The target is the ubiquitin-like domain of mouse IQ motif and ubiquitin-like domain-containing protein.

Target sequence: ATVKIVLIPAGQEIIMPFRVDAPFRFLKEHFAHLLHIPHYVLQITHEGIIVGNNESLIQYGIKPQEIVQVEVFSTLP

Starting antibody Fv, numbered sequentially along each chain: VH: EVQLVQSGAEVKKPGESLNISCKASGYTFTDYHIAWVRQLPGKGLEWMGIILVRHGATRYSPSFQGQVTISADKSISTAYLQWRSLKASDSAVYYCARYDAGIRAFDLWGRGTLVTVSS VL: QSVLTQPPSVSGAPGQRVTISCAGSSSVDLGRTDVYWYQQLPGTAPKLLIYGNNKRPSGVPDRFSGSKSGTSASLAITGLQAEDEADYYCQSIDLGDVVYTVFGTGTKVTVL

In silico complex, binder last:
Amino acid sequence: ATVKIVLIPAGQEIIMPFRVDAPFRFLKEHFAHLLHIPHYVLQITHEGIIVGNNESLIQYGIKPQEIVQVEVFSTLP
Amino acid sequence: EVQLVQSGAEVKKPGESLNISCKASGYTFTDYHIAWVRQLPGKGLEWMGIILVRHGATRYSPSFQGQVTISADKSISTAYLQWRSLKASDSAVYYCARYDAGIRAFDLWGRGTLVTVSS
Amino acid sequence: QSVLTQPPSVSGAPGQRVTISCAGSSSVDLGRTDVYWYQQLPGTAPKLLIYGNNKRPSGVPDRFSGSKSGTSASLAITGLQAEDEADYYCQSIDLGDVVYTVFGTGTKVTVL
């Protein structure tokens, strides 16, 4: 699927492919690396729901051809 | 009027199936999520699970995974809580609650459905 | 299953201030999640009282306030009134292996 990632609080949008069966921890690890911060401080939300590290887009009913938004933010102050 | 209307009280025997409903009105059903919350007699609130109604995805508390099924019918703006085989320990009040993704809170609650399971 | 720990009861006279604590755990880490509060009047459904740790929805009096420090949260009721006699529940998220919503054990507020 195509994922629209909104970085919080900055509001920057990044559009990237992400497999519907890939665990969300891969997305956390990707942005942790990109942002030079530890992965465990990141949270990802979809439709106001914090997603689990071992969950994937398919568990949220997202199909490969769909565009989906998630929000990525740090739990640090 | 914005509301959640739950189905009426149920009196059942152990082993029977049950489907209780939660009908939304006054708002766009697919813009919100619906959770189910159990309250045993004299006890506190227990979150059972939630359905993200737009795609039908569900999430359950570990205590309720495999014990109940949460579903929704978008055409009639209704969410359901289903048991295949009731136990006496299922006697409780069951609330549905709307989850507002913007504030991440349960901002609208049904009045509850009393379920009594006795031999 | 995870819980948020609350005192079973608190009491106060009309006009007084009472507080209700809500304690997390390693997987329900209130330093990493928001805390919400619900009021349940006798015989009724719960009602949202506080969201996002300290925000009040429209219609909730400002004598209700929420706060959070470290891994603990608190609801304060100032100017206690008879109609405040109810059960109060905190709520947050378990961020363990399975992510799910968790309610507190509940606190009965008695107005003396």

All structures and binding effects described here were computed, not measured.

## Step 1: H33Y, R54K, R59T

The heavy chain received H33Y, R54K and R59T. H33 had packed on target E47 and I49 and hydrogen-bonded to the E47 backbone. R54 had formed a salt bridge with target E47, and R59 one with E55, plus a hydrogen bond to Y60. The replacements were predicted to destabilize the complex greatly, and no reliable pose emerged. Disturbing several polar anchors together was probably too costly.

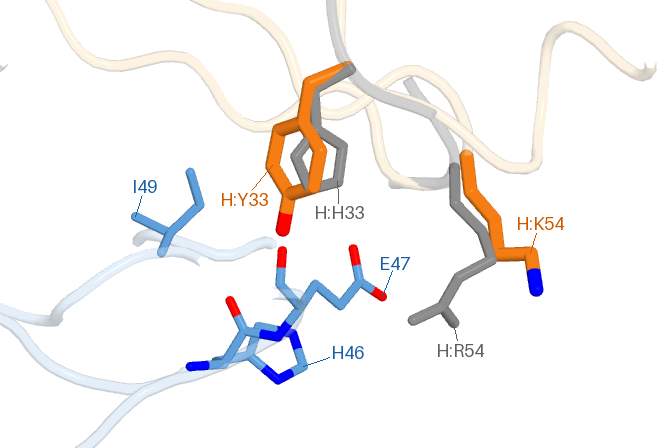
Heavy-chain H33Y and R54K overlaid on the earlier pose near H46, E47 and I49, with old side chains gray, new ones orange and target residues blue. The close-ups each come from a single predicted structure, whose polar contacts are dashed; only those that persist from model to model count as bonds in the text.

## Step 2: G31E, I93T

Light-chain G31E altered a residue with no steady contact, and I93T one that packed on target I50. The pair was predicted to stabilize the complex and became the current lead. T93 still lay against I50, while E31 only grazed target T75, so the contacts did not explain the gain.

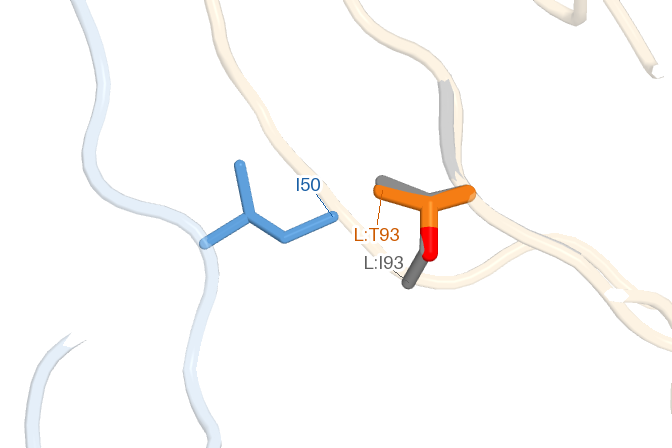
Light-chain I93T beside target I50.

## Step 3: R54D, A101L, T93I

Heavy-chain R54D and A101L changed two partners of target E47, and light-chain T93I restored the original residue against target I50. Strong destabilization was predicted, with no dependable pose. Aspartate would put a negative charge beside E47, and leucine may have crowded the space that alanine had fitted.

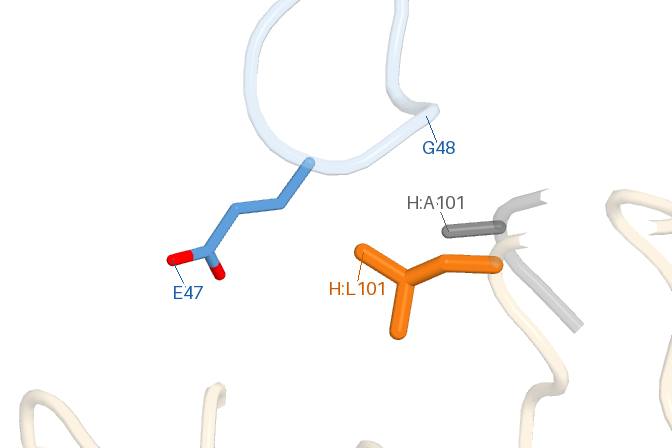
Heavy-chain A101L near target E47 and G48.

## Step 4: Y99V, A101G, R32V

Heavy-chain Y99V and A101G came with light-chain R32V. Y99 had packed on target G48 and I49 and hydrogen-bonded to the G48 backbone, and A101 had rested on E47. R32 had touched target T75 and made hydrogen bonds involving the backbone at Y40 and Q43.

The complex was predicted to be far less stable. The pose shifted: the new heavy-chain residues scarcely reached the target, light-chain V32 met target V6 and G11, and light-chain L95 and V99 left target I50. The smaller side chains probably no longer held the binder in register.

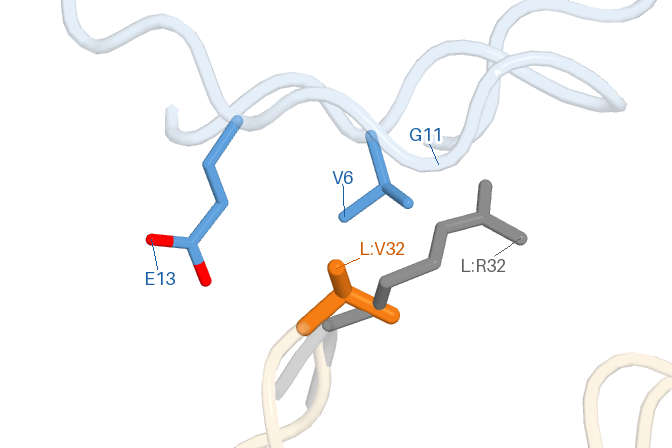
Light-chain R32V near target V6, G11 and E13, with the old binder overlaid on the new pose.

## Step 5: H55Y, R59F

Heavy-chain H55Y and R59F introduced aromatic rings. H55 had packed on target I62, while R59 had bonded to target E55, Y60 and, in the current lead, the I50 backbone. This was predicted to destabilize the complex severely, and the pose was uncertain. Phenylalanine could supply neither the charge nor the hydrogen bonds of arginine, a plausible cause.

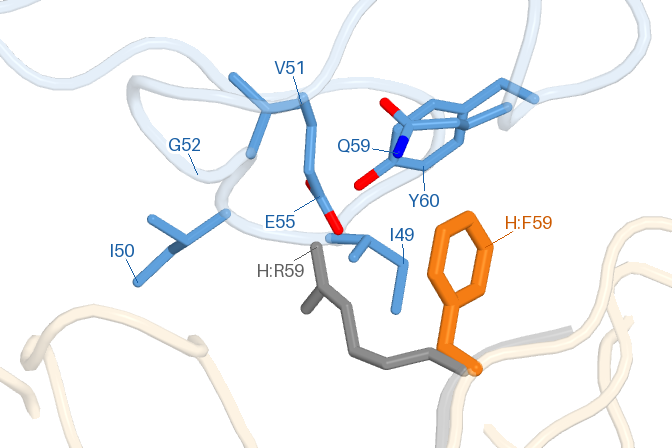
Heavy-chain R59F overlaid on the earlier pose near target I50, E55 and Y60.

## Step 6: R104K, E31I, R32Y

Heavy-chain R104K accompanied light-chain E31I and R32Y. R104 had brushed target T45, G48 and F73, E31 had brushed T75, and R32 had engaged Y40, Q43 and T75. Predicted stability was essentially unchanged, so the current lead stayed. K104 packed on target G48, and I31 had no steady contact. Y32 packed on target Y40, V41 and T75 and kept the Q43 backbone bond, suggesting that this edge tolerated different chemistry.

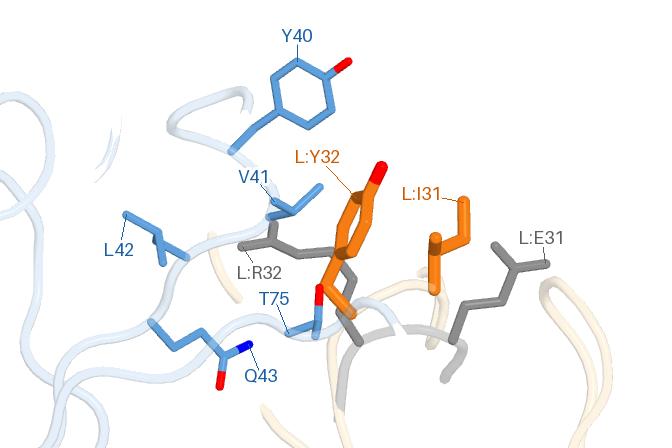
Light-chain R32Y and E31I near target Y40, V41, Q43 and T75.

## Step 7: H55T, R59Y, L95P

Heavy-chain H55T and R59Y replaced the partner of target I62 and the arginine bonded to I50, E55 and Y60. Light-chain L95P replaced a leucine lying on target I50. A large loss of stability was predicted, and the binder could not be placed reliably. Tyrosine could not preserve the E55 salt bridge, and proline may have distorted CDR-L3.

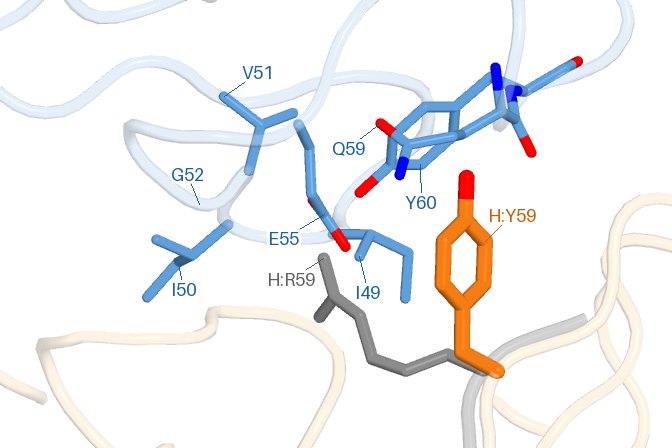
Heavy-chain R59Y overlaid on the earlier pose near target I50, E55 and Y60.

## Step 8: L52R, R54V, R59K

In the heavy chain, L52R changed a residue packed on target I49 and Y60, while R54V and R59K changed the salt-bridge partners of target E47 and E55. Together they were predicted to destabilize the complex greatly.

Yet K59 kept the arginine's bonds, and R52 bridged to target E47 and hydrogen-bonded to H46 and the Y60 backbone. V54 made no steady contact, and position 52 no longer covered target I49. The new polar bonds may not have repaid those losses and the cost of burying a charge.

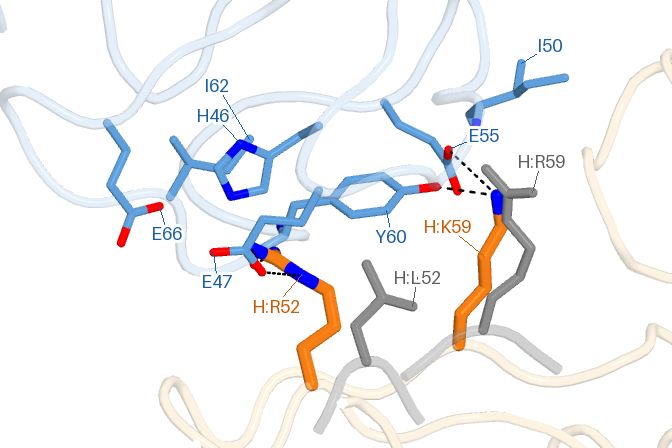
Heavy-chain R59K and L52R near target H46, E47, E55 and Y60.

## Step 9: A57L, R104H, T93L

Heavy-chain A57L and R104H were combined with light-chain T93L. A57 had packed on target Y60, R104 had skimmed T45, G48 and F73, and T93 had lain on I50. The predicted destabilization was large, with no trustworthy pose. Leucine may have been too bulky at 57 or 93, though neither was tested alone.

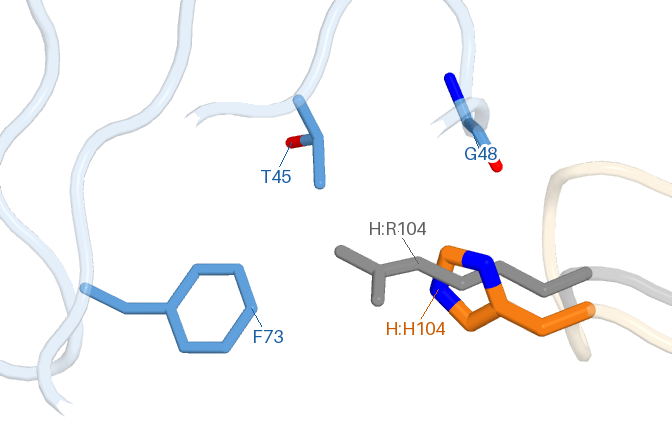
Heavy-chain R104H near target T45, G48 and F73.

## Step 10: L52M, Y99F, V98N

Heavy-chain L52M and Y99F were made with light-chain V98N. L52 had packed on target I49 and Y60, Y99 had covered G48 and I49 and bonded to the G48 backbone, and V98 had no steady contact. The set was predicted to stabilize the complex and became the current lead.

M52 and F99 kept the packing, N98 stayed clear of the target, and heavy-chain H55 gained contact with target G61. The tyrosine's hydrogen bond thus appeared dispensable. A better hydrophobic fit around I49 may have helped, but no single replacement could be credited.

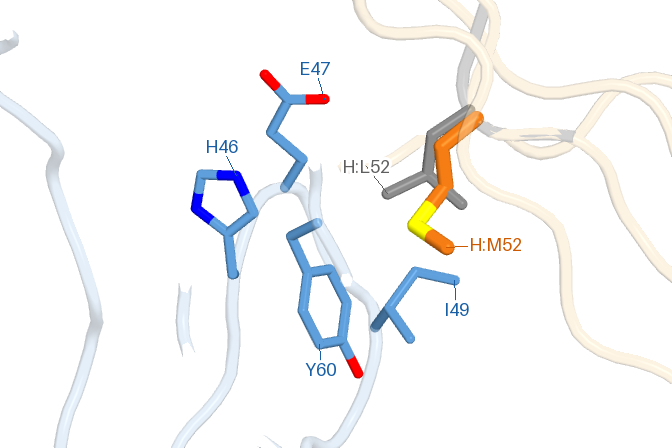
Heavy-chain L52M near target H46, E47, I49 and Y60.

## Step 11: M52I, R54G, R59K

Heavy-chain M52I, R54G and R59K altered the packing on target I49 and Y60, the bridge to E47, and the bonds to I50, E55 and Y60, respectively. The complex was predicted to be less stable. I52 packed as before, but G54 had no steady contact and K59 only grazed target I49. Heavy-chain H55 and A101 also lost target G61 and E47. Losing both salt bridges probably contributed, and lysine, which had kept its bonds in step 8, looked an unreliable substitute.

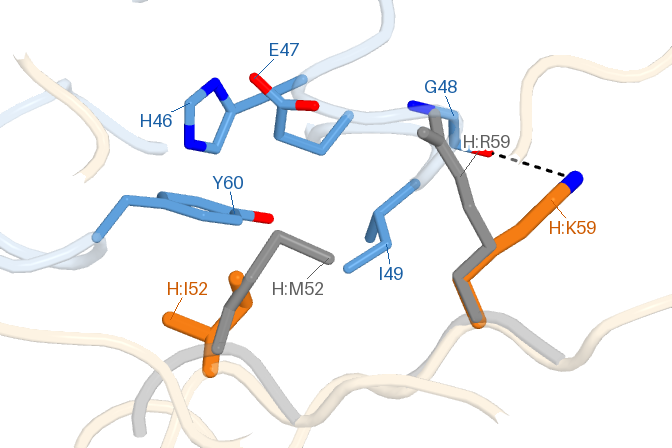
Heavy-chain R59K and M52I near target E47, I49 and Y60, with the old binder overlaid on the new pose.

## Step 12: I50E, E31V, T93R

Heavy-chain I50E and light-chain E31V changed residues that lightly touched target I49 and T75, respectively. Light-chain T93R changed one packed on target I50. The prediction was strong destabilization, without a credible pose. Charges placed against the target's two isoleucines would probably have lost water without finding partners.

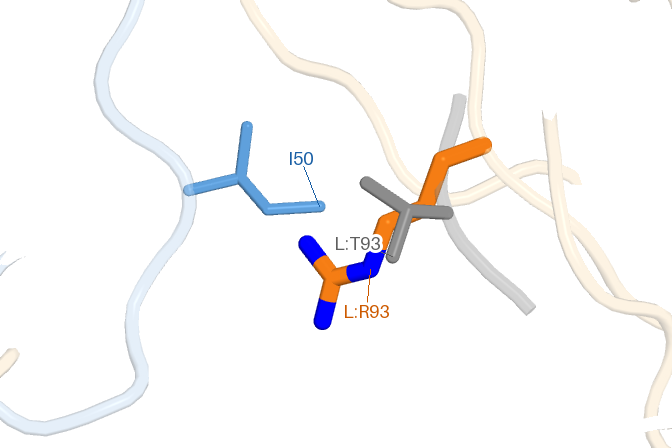
Light-chain T93R beside target I50.

## Step 13: H33Y, I50W, R104H

The heavy chain took H33Y, I50W and R104H. H33 had held target E47 and I49, heavy-chain I50 had grazed I49, and R104 now packed on G48. These were predicted to destabilize the complex sharply, leaving the pose unresolved. Larger rings may have overfilled the space around target I49. H33Y and R104H had each appeared in an earlier destabilizing set, but never alone.

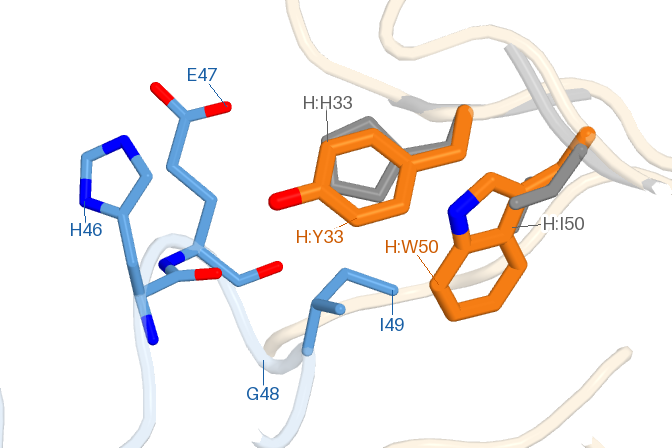
Heavy-chain H33Y and I50W overlaid on the earlier pose near target E47, G48 and I49.

## Step 14: R54N, L95V

Heavy-chain R54N replaced the arginine bridged to target E47, and light-chain L95V shortened a side chain on target I50. Predicted stability fell steeply, and no reliable pose was found. The lost charge and reduced hydrophobic reach could both have mattered.

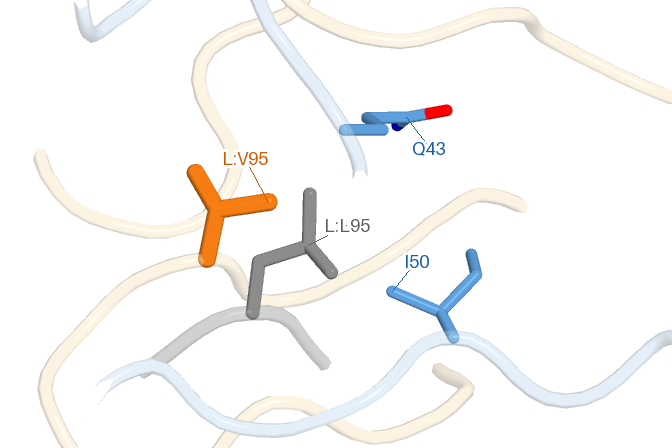
Light-chain L95V near target Q43 and I50.

## Step 15: H55K, G102S, R32L

Heavy-chain H55K and G102S joined light-chain R32L. H55 had packed on target G61 and I62, and G102 had no steady contact. R32 had engaged target Y40, Q43 and T75 while sitting near the like-charged K28. The combination was predicted to stabilize the complex and became the current lead.

K55 kept the packing and added a salt bridge to target E66, while S102 made no steady contact. L32 retained only T75, giving up the hydrogen bonds but also the positive charge near K28. The new bridge was a plausible source of the gain. Relieved repulsion was less convincing, since removing R32 in step 6 had come with no net benefit.

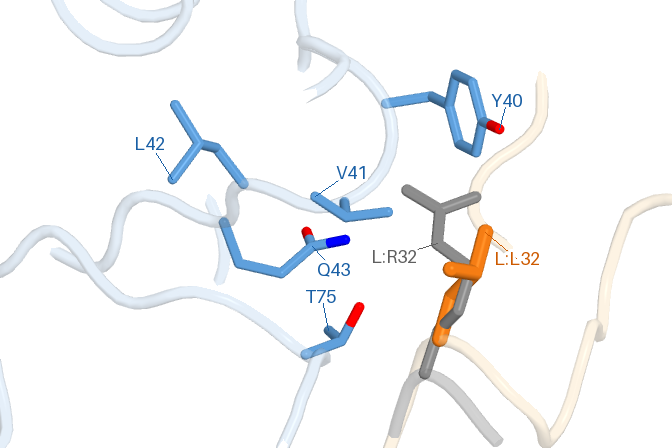
Light-chain R32L near target Y40, Q43 and T75.

## Step 16: F99V, L32G

Heavy-chain F99V removed the ring on target G48 and I49, and light-chain L32G removed the side chain on target T75. The pair was predicted to destabilize the complex. V99 had no steady contact, and G32 made only a backbone hydrogen bond to target Q43. As in step 4, valine seemed too short to replace the ring.

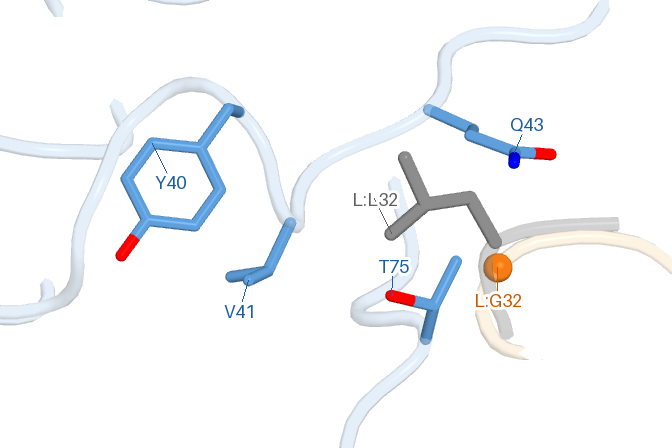
Light-chain L32G near target Y40, V41, Q43 and T75.

## The design and its target

The best design came from step 15. It carried heavy-chain L52M, H55K, Y99F and G102S and light-chain G31E, R32L, I93T and V98N. It was predicted to form a far more stable complex than the starting antibody, with a confidently modelled interface.

Final sequence: VH: EVQLVQSGAEVKKPGESLNISCKASGYTFTDYHIAWVRQLPGKGLEWMGIIMVRKGATRYSPSFQGQVTISADKSISTAYLQWRSLKASDSAVYYCARFDASIRAFDLWGRGTLVTVSS VL: QSVLTQPPSVSGAPGQRVTISCAGSSSVDLELTDVYWYQQLPGTAPKLLIYGNNKRPSGVPDRFSGSKSGTSASLAITGLQAEDEADYYCQSTDLGDNVYTVFGTGTKVTVL

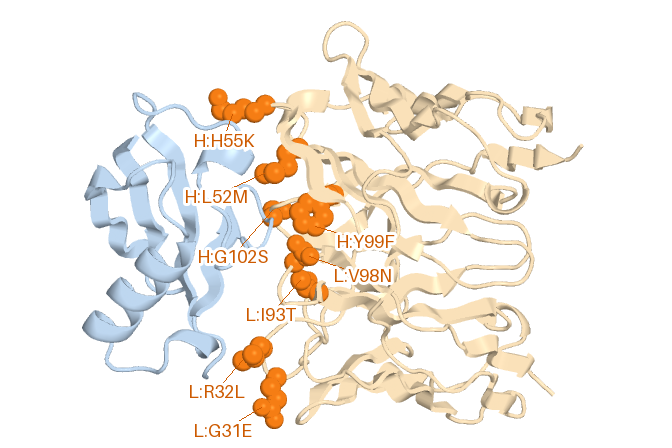
The final complex, with the target pale blue, the binder pale orange and side chains that differ from the start as orange spheres.

The predictions favored close, uncharged packing around the target's E47–I50 loop and Y60. In the heavy chain, that meant histidine at 33 for the E47 backbone and I49, a hydrophobic residue such as methionine at 52, an aromatic ring at 99, and small alanines at 57 and 101. Light-chain T93, L95 and V99 covered target I50, while light-chain 32 appeared more tolerant.

Around that core, the predictions favored positive charges facing the target's glutamates: heavy-chain R54 for E47, R59 for E55 and K55 for E66. Every variant that replaced R54 or R59 was predicted to be less stable, even with lysine. The predictions also argued against charges beside target I49 and I50, extra bulk at the snug positions, and shrinking heavy-chain 99 or light-chain 95. Because replacements always came in groups, these preferences remained inferences about individual positions.